# Shaping a nanobody against profilin-1

The target is profilin-1 (pfn-1), an actin-binding protein from Caenorhabditis elegans.

Target sequence: MSGWNAYIDTMTAAAPSIKRCAIVGAADGSVWARTEADNVFKASEEELKTFVALFNDVTQVPAKGADIEGVHYVVPRTEESLIFGKKENTGFFAVKTKSAVLIAVYEGPNEVAAQVRKAVESMQTYLNNAGY

Starting nanobody: EVQLVESGGGLVQPGGSLTLSCAASGFTFDNYALAWYRQAPGKKRELVAGISSGGDTVYADSVKGRFTISRDNAKNSVYLQMNSLRAEDTAVYYCAAPTPEGYGFDYWGQGTLVTVSS

The predicted pose of the binder on its target:
């Protein structure tokens, strides 16, 4: 678990618009790593357990949206291993790997969203290739 | 082909009300979340309200309690009821939908102008 912080640093460096992010276990939402200090990623264990379970059937998510850090987001659409949401000038991207869910919360317009997606998908690919 | 056509904009006095409508075609409306954005002169576009395919809503803080988004899946339409209008609500209002390849609300209508006169 202690080595997981390097992956947080990699994602935030790749997309500076990421304000907070986390790597959580896909089975139970347990926090493996997260942004800390001035940008603490704050979500309850119950919220994260509910959130990662959305990946059991992503086709149902646009019907009800998603909650992260007590914030409700509209989910425009989903992909097999991707959920993303929008609220005001903020959003999130979440991708599932074999063992984990990567969550990034960002601020900015849709043009910024592509940079965030690229950062989390690059890490998704890396972790999947490493067996995670 | 996706089309989004906004209507209902106009000139209104402060404190007044307007209902914006958006007719959508060219996609499976029932499965998609939809949104209203606005762009005031000299400002970036901002999300005003979003509605999930199941009817759950989100609002910008600046419009909470005054604006209501709704949808009618049988008519492929989304609406924005705007009450207690203020001068700062003056903007072009856009109906928006997701693209199959995008990561946001990337399809846009032409917009409808709302002017709230002093």
């Amino acid at each position: 678990m202690s080595g997981w912080n390097a992956y947080i640093d990699t994602m935030t460096a790749a997309a500076p618009s990421i304000k907070r992010c986390a790597i959580v276990g896909a089975a139970d939402g347990s926090v493996w790593a997260r942004t800390e200090a001035d940008n603490v990623f704050k979500a309850s264990e119950e919220e994260l357990k509910t959130f990662v379970a959305l990946f059991n059937d992503v086709t149902q998510v646009p019907a009800k949206g998603a909650d992260i850090e007590g914030v409700h987001y509209v989910v425009p659409r989903t992909e097999e291993s991707l959920i993303f949401g929008k609220k005001e000038n903020t959003g999130f991207f979440a991708v599932k790997t074999k063992s984990a869910v990567l969550i990034a919360v960002y601020e900015g317009p849709n043009e910024v969203a592509a940079q965030v997606r690229k950062a989390v998908e690059s890490m998704q690919t890396y972790l999947n290739n490493a067996g995670y | 082909e996706v089309q989004l056509v906004e209507s209902g904009g106009g000139l209104v006095q402060p404190g007044g009300s307007l209902t914006l409508s958006c007719a959508a075609s060219g996609f499976t409306f029932d499965n998609y979340a939809l949104a209203w954005y606005r762009q005031a002169p000299g400002k970036k576009r901002e999300l005003v309200a979003g509605i999930s395919s199941g009817g759950d809503t989100v609002y910008a803080d600046s419009v909470k309690g005054r604006f209501t988004i709704s949808r009618d899946n049988a008519k492929n339409s989304v609406y924005l009821q705007m009450n207690s209008l203020r001068a700062e609500d003056t903007a072009v209002y856009y109906c928006a939908a997701p693209t199959p390849e995008g990561y946001g609300f990337d399809y846009w209508g032409q917009g409808t102008l709302v002017t709230v006169s002093s």

The site on profilin spans strands (H72 to V74, F84, K86, K87, F93), loops (G65, V75 to R77, E79, E88) and helices (P62 to K64, N110, A113, R117). Numbering runs sequentially along each chain, without an antibody scheme. All structures and binding outcomes here come from computation rather than measurement.

Each variant is built on the template, the best design so far. The first template is the starting nanobody, which cannot be placed reliably on the target.

## 1. S52L and P98D

With S52L in CDR2 and P98D in CDR3, the predicted complex stays as poor as before. Neither design has a dependable placement, so contacts cannot explain the result. Both substitutions are dropped.

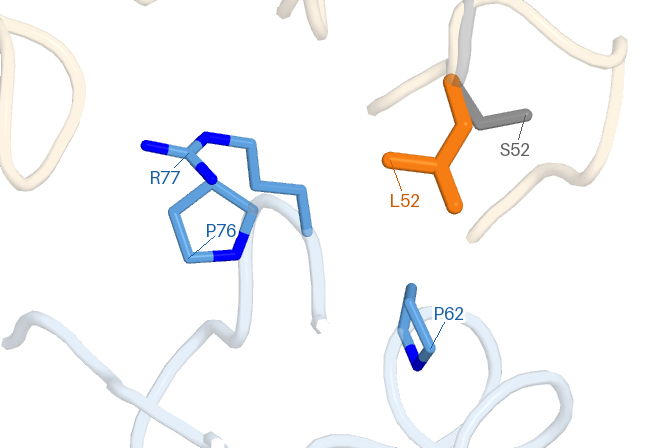
S52L near target P62, P76 and R77, with the old binder overlaid on the new pose, the old side chain gray, the new one orange and target residues blue. Each close-up shows one of several predicted models, with close polar atoms joined by dashes; only those that persist from model to model count as bonds in the text.

## 2. I51Y and G102Q

Should I51Y in CDR2 and G102Q in CDR3 be made, recognition is expected to remain equally poor. The larger side chains leave the nanobody's position unresolved, and the template is unchanged.

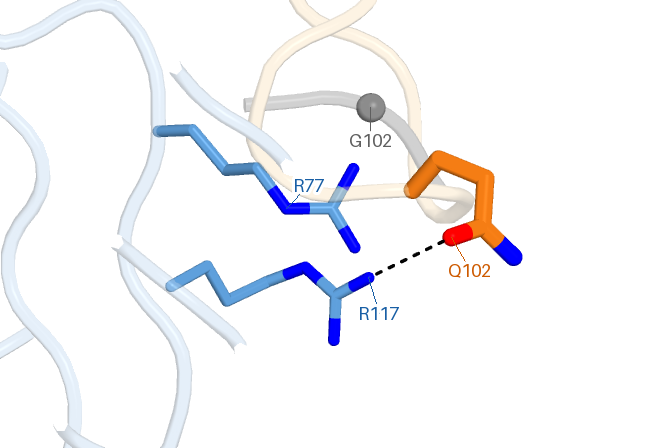
G102Q beside target R77 and R117.

## 3. A60M and T99S

The mutant carrying A60M and T99S is classified as enhancing predicted affinity. A defined interface appears: framework M60 lies against target E88, and the backbone of CDR3 residue S99 hydrogen-bonds to target R77. Methionine's longer reach may help, but the two effects cannot be separated. This variant becomes the template.

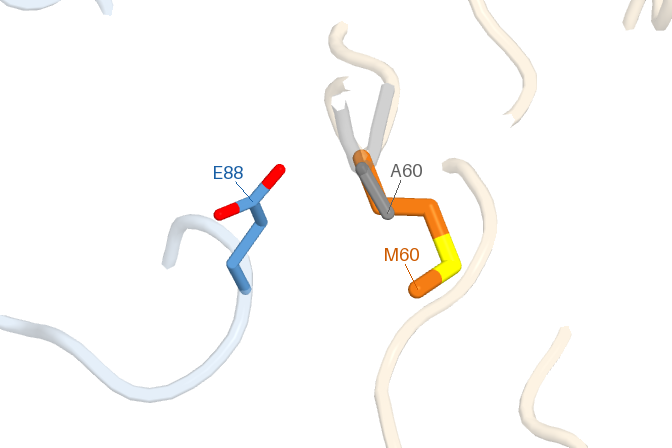
A60M beside target E88.

## 4. L34M and E101T

Applied to the template, L34M and E101T are modelled as binding-neutral. CDR1 position 34 has no lasting target contact in either form. In CDR3, E101 only grazes target R77 and R117, whereas T101 bonds to R77 through its backbone.

Binder Y103 gains contacts with target L82, F84 and K86, but binder A33 and S52 lose their packing, and D61 loses its salt bridge to target K87. These changes may cancel. The template stays.

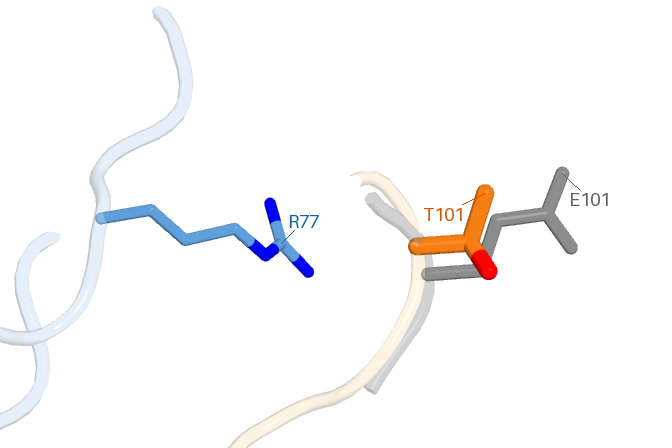
E101T beside target R77.

## 5. N31D and D56S

After N31D and D56S, the computed complex is about as stable as before. CDR1 residue 31 just brushes target P62 either way. In CDR2, D56 rests against target K64, while S56 hydrogen-bonds to that residue's backbone and to target H72. Binder A33 loses its packing on target P76, perhaps offsetting the new bonds. Neither substitution is kept.

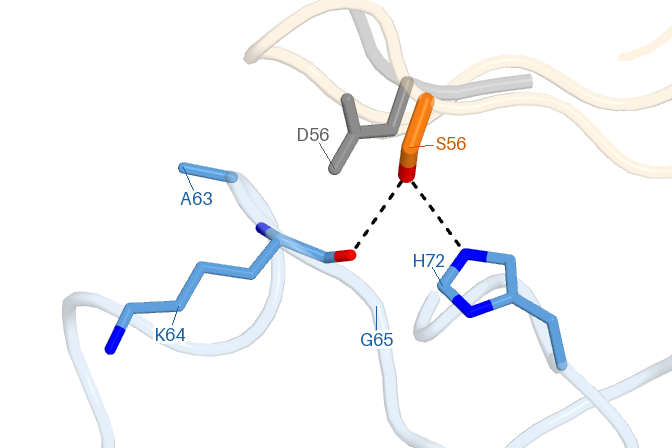
D56S among target A63, K64, G65 and H72.

## 6. N31D, L34M, S52G and S99T

Should N31D, L34M, S52G and S99T be made together, predicted recognition improves greatly. Positions 31 and 34 remain marginal to the interface, and T99 keeps the backbone bond to target R77. S52 packs against target A63 and bonds to its backbone, whereas G52 merely skims target P62 and V74.

The gains lie nearby. Binder A33 forms a backbone-to-backbone hydrogen bond with target P76, and binder D56 packs against and bonds to target H72. Removing the side chain at 52 plausibly lets CDR1 and CDR2 settle closer, although no variant isolates this. All four substitutions enter the template.

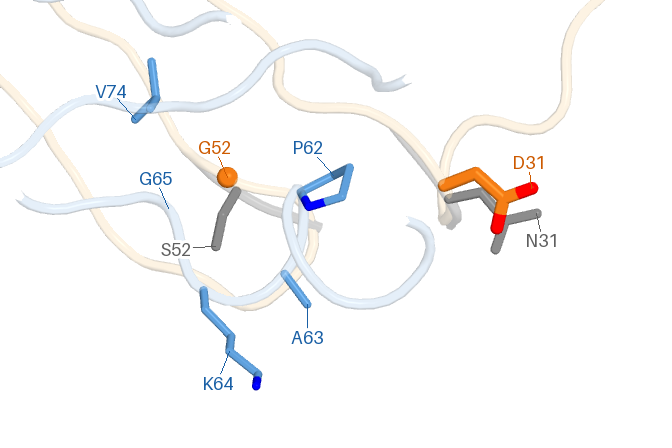
S52G and N31D with target P62, A63, K64 and V74.

## 7. M34L, G52S and T99R

The combination of M34L, G52S and T99R is classed as sharply reducing predicted affinity. Residue 34 still makes no stable contact, and R99 retains the backbone bond to target R77. S52 recovers its contacts with target A63, but the A33 bond to target P76 disappears, as do the S53 bond to target P62 and the packing of binder Y32 on R77.

This again suggests that a side chain at 52 obstructs its neighbors, though an arginine near target R77 could also be repelled. The template stands.

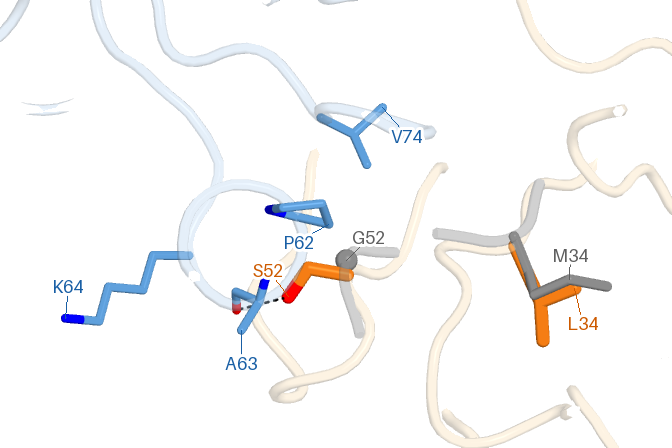
G52S and M34L with target P62, A63, K64 and V74.

## 8. D31T and S53T

Introduced into the template, D31T and S53T are predicted to be binding-neutral. Residue 31 shifts its faint contact from target P62 to P76. In CDR2, T53 keeps serine's backbone bond with target P62 and its bond to target A63, but trades a side-chain bond to P62 for packing. Binder L47 gains a contact, while V58 and D106 lose contacts. The variant is set aside.

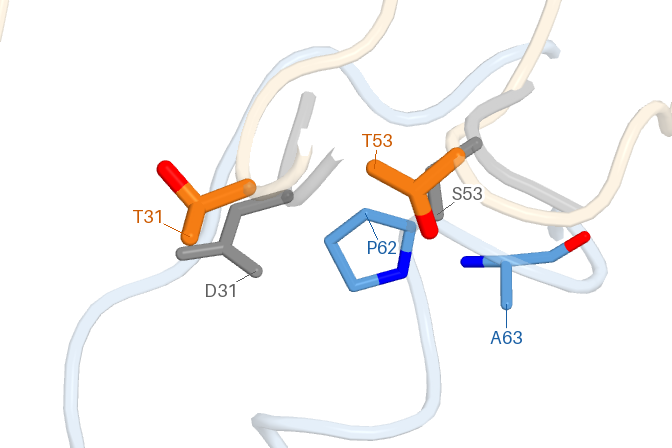
S53T and D31T with target P62 and A63.

## 9. S53T

With S53T alone, the modelled complex holds about as well as before. Threonine's extra methyl group brings the same exchange of hydrogen bonding for packing at target P62, apparently an even trade. Binder R45 gains a salt bridge to target E111, while binder V58 and P98 lose packing on target K87 and R77, respectively. The template is retained.

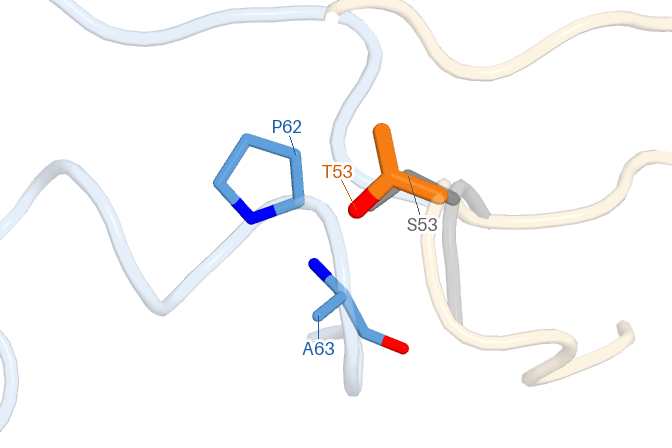
S53T beside target P62 and A63.

## 10. P100D

Should P100D be made in CDR3, recognition is expected to continue essentially unaltered. Both residues bond to target R77 through the backbone, which may explain the tolerance, and the aspartate forms no salt bridge. Binder E101 pairs with target R117 but also approaches the like-charged target E79. The template keeps proline.

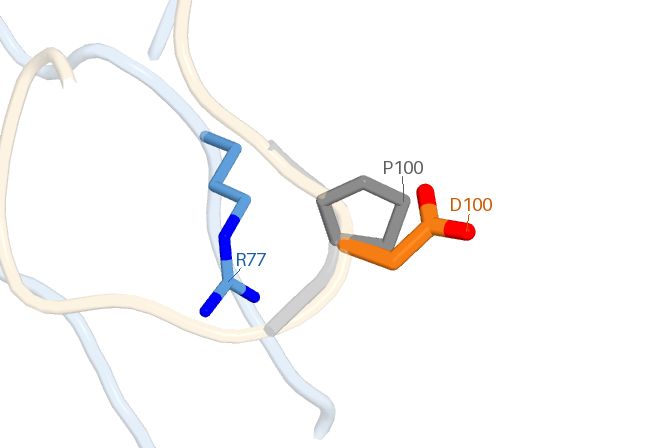
P100D beside target R77.

## 11. I51V and P100D

The double mutant I51V and P100D falls in the neutral class for predicted affinity. Either residue at 51 scarcely reaches target V74, and the backbone bond from position 100 to target R77 persists. Contacts gained by binder R45 and L47 accompany losses at P98 and D106. The pair is not adopted.

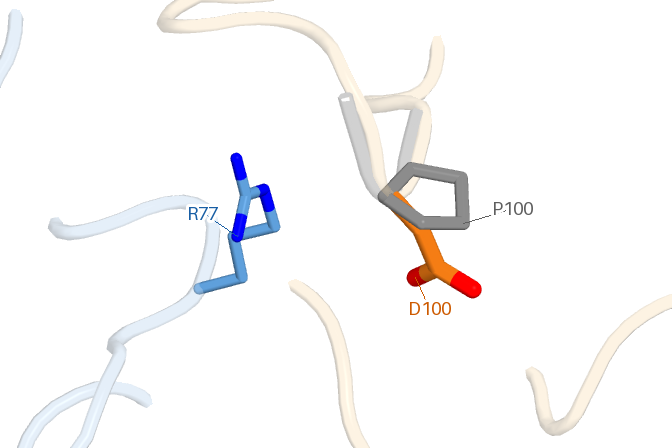
P100D in this double mutant, beside target R77.

## 12. I51V, S53T and G54A

Applied to the template, I51V, S53T and G54A slightly favor predicted binding. V51 remains at the edge of target V74, and T53 again packs against target P62. Where G54 hardly meets target P62 and A63, alanine rests against A63. Binder L47 gains packing on target K86, and binder D106 loses its bond to target N110.

Because I51V and S53T appear in neutral variants, the methyl group at 54 is a plausible source of the gain, but it is not tested alone. All three join the template.

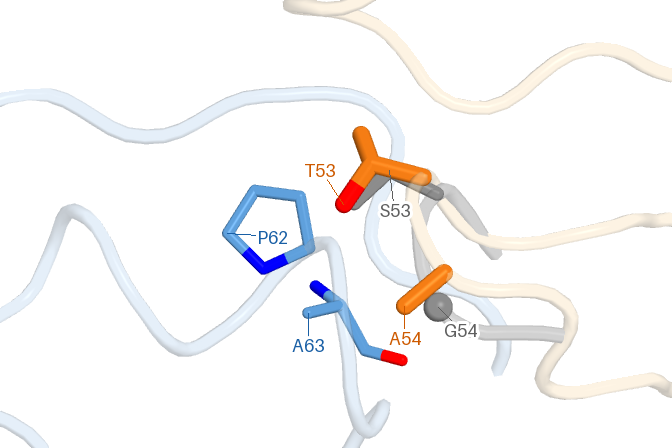
S53T and G54A beside target P62 and A63.

## 13. T99Y, P100Y and G102F

With T99Y, P100Y and G102F, the computed complex keeps roughly its former strength. Y99 preserves the backbone bond to target R77, while positions 100 and 102 lose theirs. Y100 makes only glancing contact, but F102 spreads over target R77, T78, E79 and F84. This packing, with new backbone bonds from binder P98 and Y103, may compensate. The template is unchanged.

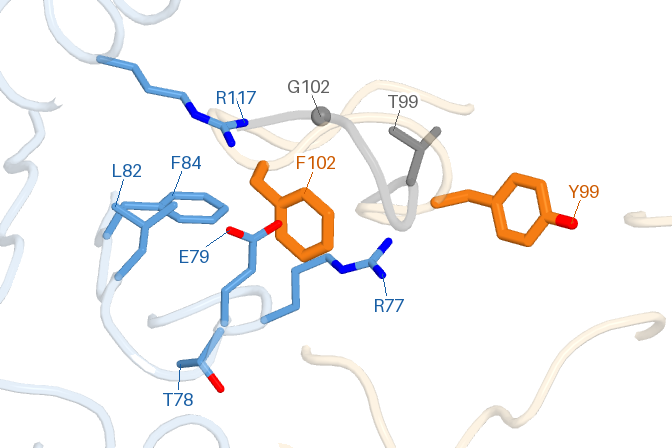
G102F and T99Y with target R77, T78, E79 and F84.

## 14. F105W

Should F105W be made in CDR3, predicted recognition deteriorates severely. F105 nestles against target V74, P76 and K86, and its backbone bonds to target N110. Tryptophan keeps most of this but packs against N110 in place of V74. Binder V58 also loses its packing on target K87.

New contacts from binder E101 and Y103 do not rescue the variant. The larger ring probably fits this space poorly, and the template keeps phenylalanine.

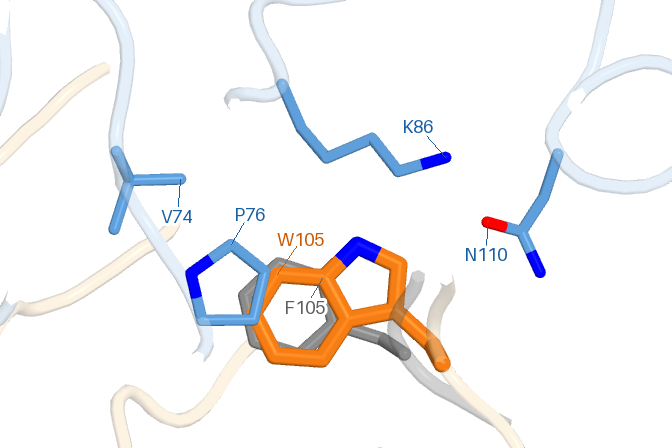
F105W among target V74, P76, K86 and N110.

## What the target wants from a binder

The best design is variant 12, which differs from the start by N31D, L34M, I51V, S52G, S53T, G54A and A60M. Its interface is modelled with confidence, and its predicted binding is far better than that of the starting nanobody.

Final sequence: EVQLVESGGGLVQPGGSLTLSCAASGFTFDDYAMAWYRQAPGKKRELVAGVGTAGDTVYMDSVKGRFTISRDNAKNSVYLQMNSLRAEDTAVYYCAAPTPEGYGFDYWGQGTLVTVSS

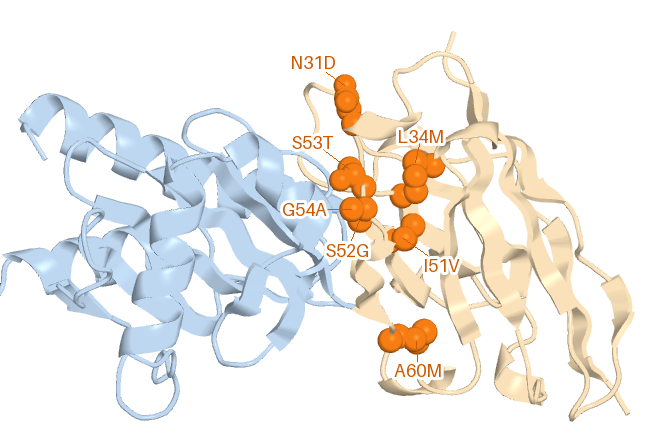
The final complex, with the target pale blue, the binder pale orange and side chains that differ from the start as orange spheres.

The predictions favor a compact CDR2 against target P62 and A63: glycine at 52, serine or threonine at 53, and perhaps alanine at 54. Binder D56 and V58 cover the strand around target H72. In the framework, nonpolar L47 and M60 lie along the target's K86 to E88 stretch, and acidic D61 pairs with K87.

Target P76 and R77 are held by backbone bonds from binder A33, T99, P100 and G102, supported by packing from Y32 and P98. Added aromatic bulk at 99, 100 and 102, or an acid at 100, brings no predicted gain. Aromatic rings do serve at binder Y103, against target F93 and R117, and at F105, against target V74, P76 and K86.

The predictions argue most clearly against tryptophan at 105. They also disfavor restoring serine at 52 together with leucine at 34 and arginine at 99, with the side chain at 52 the likeliest cause.